The target is a heavy-metal-associated domain-containing protein from a Spirochaetaceae bacterium.

Target sequence: MEKTLLDMQGGTCTSCSIAIEHFAKRLKGISFVEVDRGKSRIYLEHDGDQANVDKVIEMVQRIGYDAWPAKQAEADQAAPASD

Starting nanobody, numbered sequentially along the chain: QVQLQESGGGLVQAGGSLRLSCAASGTTEPADYEGWYRQAPGKQREWVAGIFMGSIPVYADFVKGRFTISRDNAKNTVFLQMNSLKPEDTAVYYCNRYDMDYDDDEDPWGKGTQVTVSS

Predicted complex (target, then binder):
Amino acid sequence: MEKTLLDMQGGTCTSCSIAIEHFAKRLKGISFVEVDRGKSRIYLEHDGDQANVDKVIEMVQRIGYDAWPAKQAEADQAAPASD
Amino acid sequence: QVQLQESGGGLVQAGGSLRLSCAASGTTEPADYEGWYRQAPGKQREWVAGIFMGSIPVYADFVKGRFTISRDNAKNTVFLQMNSLKPEDTAVYYCNRYDMDYDDDEDPWGKGTQVTVSS
Repeated sequence: MEKTLLDMQGGTCTSCSIAIEHFAKRLKGISFVEVDRGKSRIYLEHDGDQANVDKVIEMVQRIGYDAWPAKQAEADQAAPASD
Repeated sequence: QVQLQESGGGLVQAGGSLRLSCAASGTTEPADYEGWYRQAPGKQREWVAGIFMGSIPVYADFVKGRFTISRDNAKNTVFLQMNSLKPEDTAVYYCNRYDMDYDDDEDPWGKGTQVTVSS
């Protein structure tokens, strides 16, 4: 299981967060998604297939926002408690 | 293959309303995302509104409650109801869809439908 954190520009509304999370949950290989509107970030847990991460980025861009990878150290720190 | 057809554009006075349609053929199901975009001459195409999984609408900030996106599943058609139109809404409007379950690398744009708002 791999952990990825995306920085995001835009997407501050509740509907946007719900839409992005529901989209990402449908991707094969993504096991967890959480949009943090307060920090403008998207947290993902996945099977290591970068194509799925790229699809999330593309979808955010299609709705007029932007997203890009944060540093891996921040992704590890952002992970919710596994227990 | 899914094909999209935009319609419903026209000439309208400022403050008026238009209802745009995006009919999809080649499928009976909503895409994961369906959206409306617009492009005025000499400007970049910009996002207007979208609907996720046929049920979760999102809007660009400039819409400010003036437009409503919706979907009629029986007709496999997405609508954009545009109210309180302004001259700056003048553009060619395009719809597009994205379905992540398809391993399809084509994402065609149609010819669009012209919306002209006179002052």

All structures and effects here come from computed comparisons of modelled interfaces, not from measurement.

Problem: In the binder's CDR2, P57 grazes the target's S15, and V58 rests against S15 and C16. In CDR3, D107 forms a salt bridge with the target's R62 but lies near the like-charged E58. What do P57V, V58Y and D107N do together?

Solution: This variant is expected to be a weaker binder. The model cannot place it with confidence, so no single swap can be blamed. The starting sequence remains the working design.

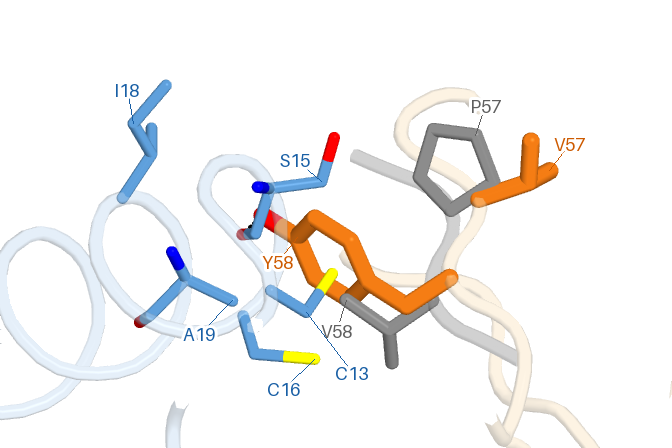
P57V and V58Y near the target's S15 and C16, with old side chains gray, new ones orange and target residues blue. Each close-up shows one of several predicted models, with close polar atoms joined by dashes; only those that persist from model to model count as bonds in the text.

Problem: Y33, in CDR1, lies against the target's M59 and I63. What follows from Y33D?

Solution: The calculation strongly disfavors it, and Y33 stays. No reliable pose emerges, probably because a short, charged side chain is a poor partner for these hydrophobic residues.

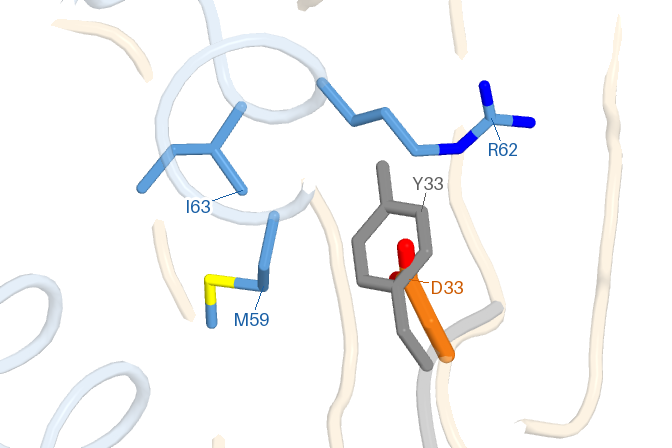
Y33D beside the target's M59, R62 and I63.

Problem: Y33K puts a longer, positive side chain in place of the same ring over M59 and I63. How does it fare?

Solution: It is predicted to weaken binding greatly and is dropped. Again the pose is uncertain. With both charges disfavored, the site appears to want an uncharged, ring-like surface.

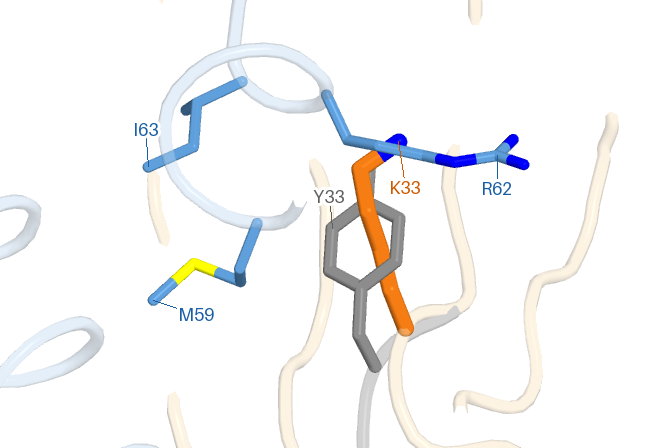
Y33K with the target's M59, R62 and I63.

Problem: S55, in CDR2, has no stable contact with the target. What does S55D do?

Solution: The predicted effect is neutral, so S55 remains. The aspartate finds no partner either. Elsewhere, the binder's D107 no longer sits close to the target's E58, without evident benefit.

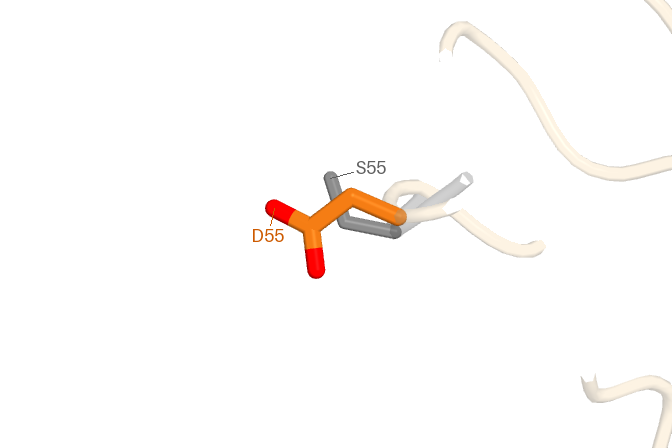
S55D, with no target residue close enough to draw.

Problem: The binder's D107 pairs with the target's R62 and, in the working design, lies near E58. What happens with D107S?

Solution: The modelled interface holds about level, and the swap is not adopted. Serine makes no lasting contact. Losing an attraction and a repulsion together may cancel out, or the bridge may simply contribute little.

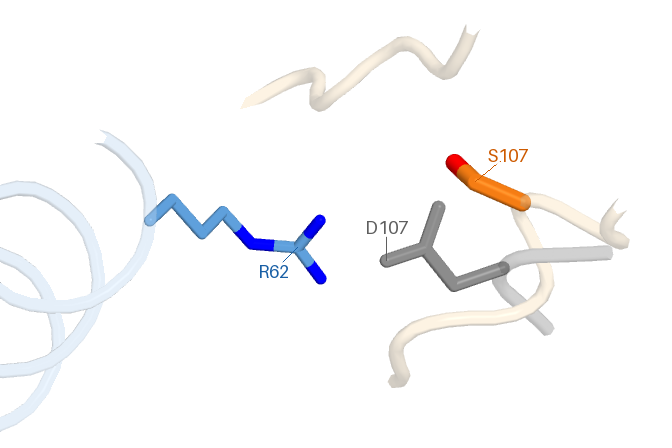
D107S and the target's R62.

Problem: F52, in CDR2, nestles among the target's A19, F23, M59 and I63. What does an added hydroxyl, F52Y, bring?

Solution: The modelled interface deteriorates, so F52 stays. Tyrosine keeps A19, M59 and I63 but loses F23. The polar hydroxyl probably fits poorly in this hydrophobic patch and shifts the ring.

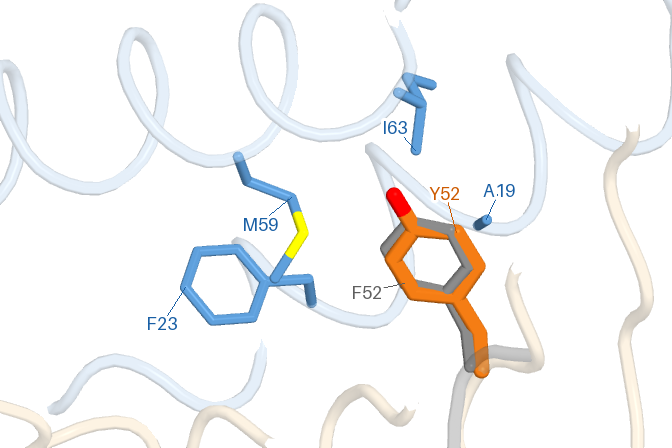
F52Y among the target's A19, F23, M59 and I63.

Problem: D32, in CDR1, makes a salt bridge with the target's R26. How does D32Y compare?

Solution: Predicted binding is essentially unchanged, and D32 is retained. Tyrosine lies against H22, F23 and R26, hydrogen bonding to H22 and the backbone of F23. But the bridge goes, and the binder's F52, M53 and I56 lose touch with F23, R26 and H22 respectively. Gains and losses seem to balance.

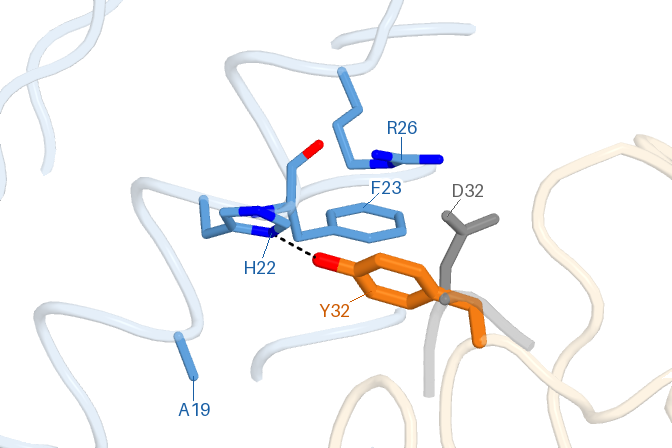
D32Y beside the target's H22, F23 and R26.

Problem: The binder's P57 only brushes the target's S15. What comes of P57R?

Solution: The calculation is indifferent, and proline stays. Arginine also just skims S15, suggesting that this side chain contributes little to the interface.

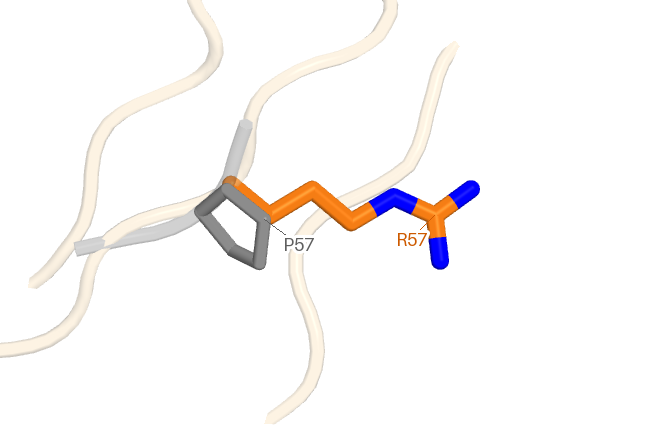
P57R, with no target residue near enough to show.

Problem: The binder's V58 covers the target's S15 and C16. What is the effect of V58G?

Solution: The predicted effect is negative, so V58 is kept. Glycine makes only glancing contact with C13, S15 and C16, and the binder's F52 loses the target's F23. Valine likely both fills space and steadies CDR2.

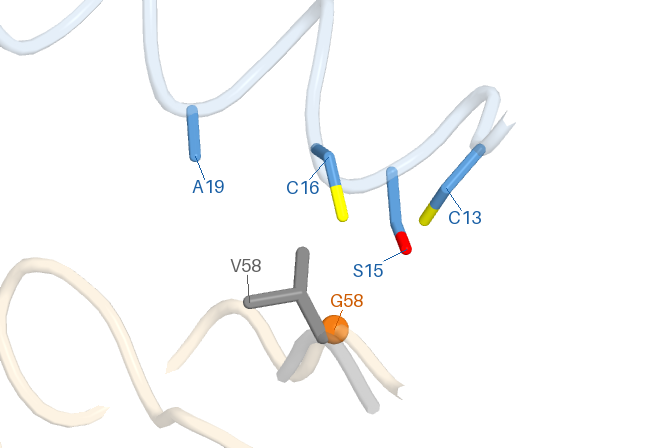
V58G near the target's C13, S15 and C16.

Problem: M53, in CDR2, leans on the target's H22 and R26. What does M53F change?

Solution: This variant is expected to be a stronger binder and becomes the working design. Phenylalanine keeps those partners and adds F23. The extra packing plausibly outweighs the loss of the salt bridge between the binder's D32 and R26.

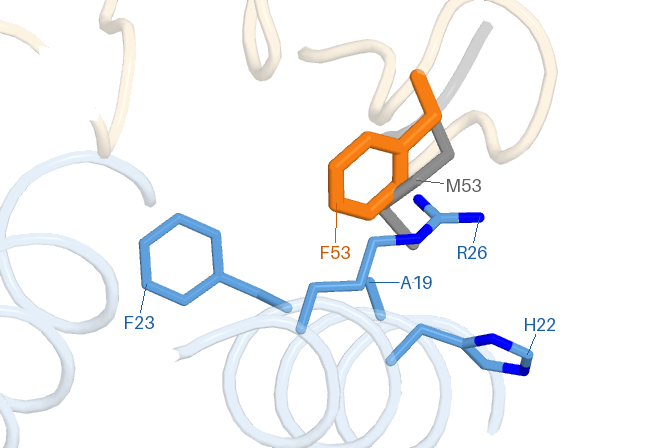
M53F against the target's H22, F23 and R26.

Problem: N96, in CDR3, hydrogen bonds to the target's R62. What about N96H?

Solution: The modelled interface improves, and H96 is carried forward. Histidine keeps a hydrogen bond while laying its ring against R62. The binder's Y33 also reaches R62, and I56 gains the target's I18. Enclosing the arginine more fully is a likely reason.

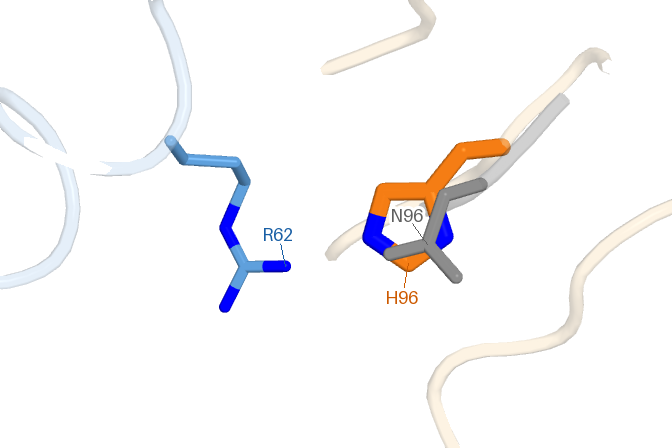
N96H beside the target's R62.

Problem: Y98, in CDR3, spans the target's F23, M59 and R62. How does Y98Q perform?

Solution: It is expected to be a far weaker binder, and Y98 stays. Glutamine offers only a hydrogen bond to R62. The binder's F52 loses F23, H96 loses its packing with R62, and M100 loses a backbone hydrogen bond to the target's K55. The tyrosine ring seems to support its neighbours as well as cover hydrophobic surface.

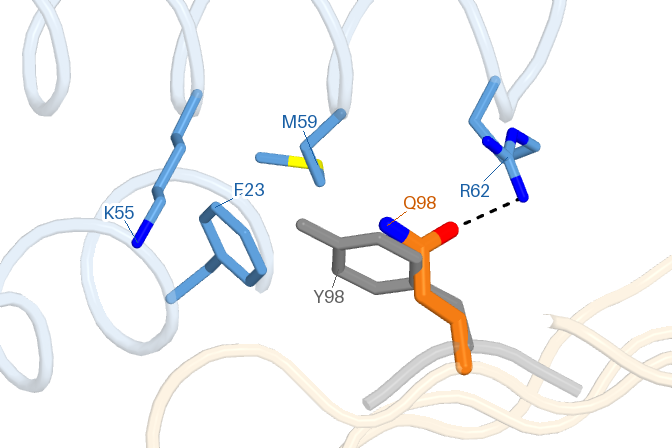
Y98Q with the target's F23, K55, M59 and R62.

Problem: M100, in CDR3, touches the target's F23, R26 and L27 and makes that backbone bond to K55. What does M100H do?

Solution: It is predicted to strengthen binding and joins the working design. Histidine keeps L27 and the K55 bond, and adds a hydrogen bond to the backbone of R26. It gives up F23, which the binder's D32 now touches. A ring able to hydrogen bond may suit this partly polar spot.

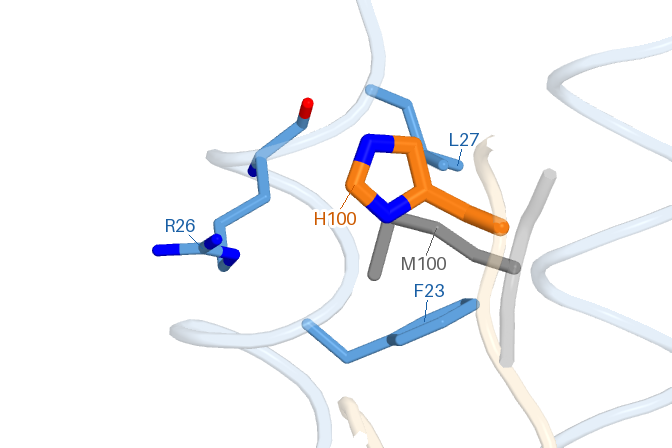
M100H near the target's F23, R26 and L27.

Problem: The binder's F53 sits against the target's H22, F23 and R26. In CDR3, Y102 has no stable contact and D107 bridges to the target's R62. What results from F53S, Y102D and D107Q together?

Solution: The calculation favors the variant, and all three swaps are carried forward. S53 touches H22 and hydrogen bonds to it, while D102 and Q107 make no persistent contact. The binder's framework W47 gains the target's Y65. Credit cannot be divided, but position 53 evidently does not require a ring here.

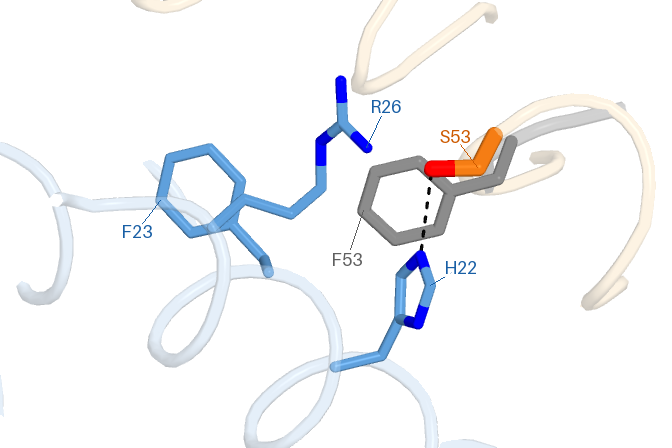
F53S with the target's H22, F23 and R26.

Problem: The binder's S53 and H96 bond to and touch the target's H22 and R62 respectively, while H100 now rests on R26 and L27. What do S53F, H96N and H100I do in combination?

Solution: The modelled interface deteriorates sharply, and the working design stands. F53 regains F23 and R26, and I100 meets both and bonds through the backbone to K55. But N96 holds no stable contact, and the binder's Y33 and D32 lose R62 and F23 respectively. A looser hold on R62 may contribute, though no swap is isolated.

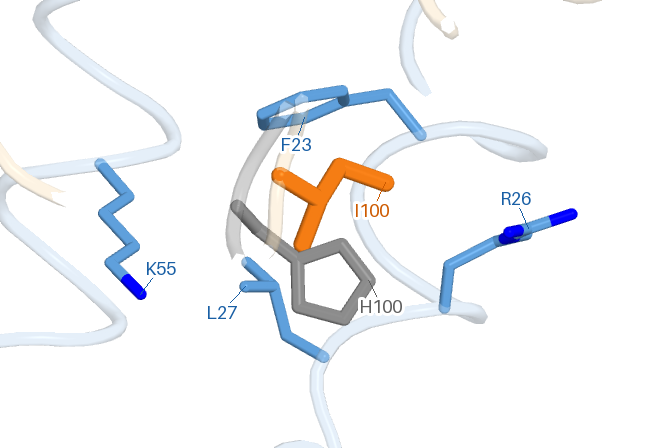
H100I near the target's F23, R26, L27 and K55.

Problem: The binder's D32 now lies against the target's F23 and R26, with its salt bridge to R26 restored. What follows from D32G?

Solution: The predicted effect is strongly negative, so D32 stays. Glycine makes no lasting contact, and the binder's Y33 and W47 lose R62 and Y65. New links from the binder's Y98 to E58, H100 to F23 and D102 to K55 do not compensate. Since tyrosine was tolerated earlier, the position may need a side chain that reaches F23 and R26 more than it needs a charge.

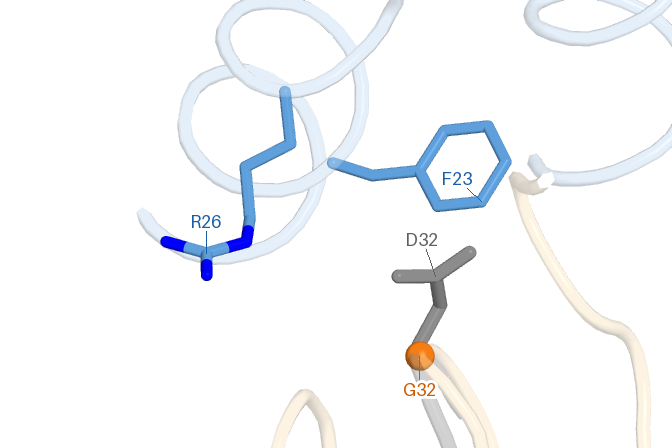
D32G beside the target's F23 and R26.

The best design carries M53S, N96H, M100H, Y102D and D107Q. It has a confidently modelled interface and is expected to be a far stronger binder than the start.

Final sequence: QVQLQESGGGLVQAGGSLRLSCAASGTTEPADYEGWYRQAPGKQREWVAGIFSGSIPVYADFVKGRFTISRDNAKNTVFLQMNSLKPEDTAVYYCHRYDHDDDDDEQPWGKGTQVTVSS

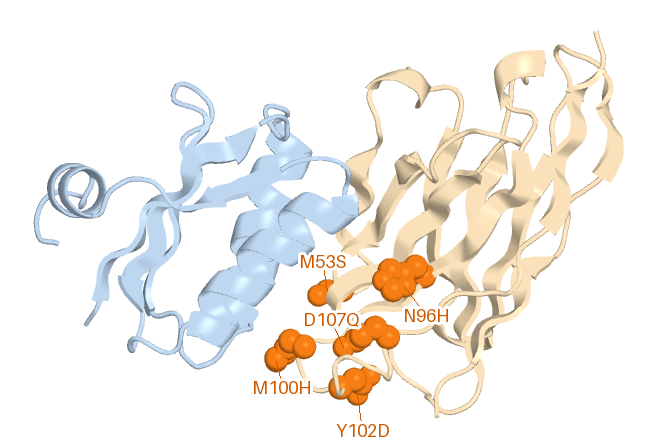
The final complex, with the target pale blue, the binder pale orange and side chains that differ from the start as orange spheres.

The predictions favor aromatic cover for the target's helical patch of A19, F23, M59 and I63, supplied by the binder's Y33, F52 and Y98. They favor surrounding the target's R62 with rings and hydrogen bonds from Y33, H96, Y98 and framework Y37, while a salt bridge from position 107 appears dispensable. Framework W47, never varied, covers the target's I63, G64 and Y65.

Around the target's H22, R26 and L27, they favor histidine at binder position 100 and a side chain that makes contact at 32. Position 53 accepts phenylalanine or, alongside other swaps, serine. Valine at 58 suits the target's S15 and C16, while the single swaps at 55 and 57 matter little. The calculations advise against charge at 33, a hydroxyl at 52, glutamine in place of the ring at 98, and glycine at 32 or 58.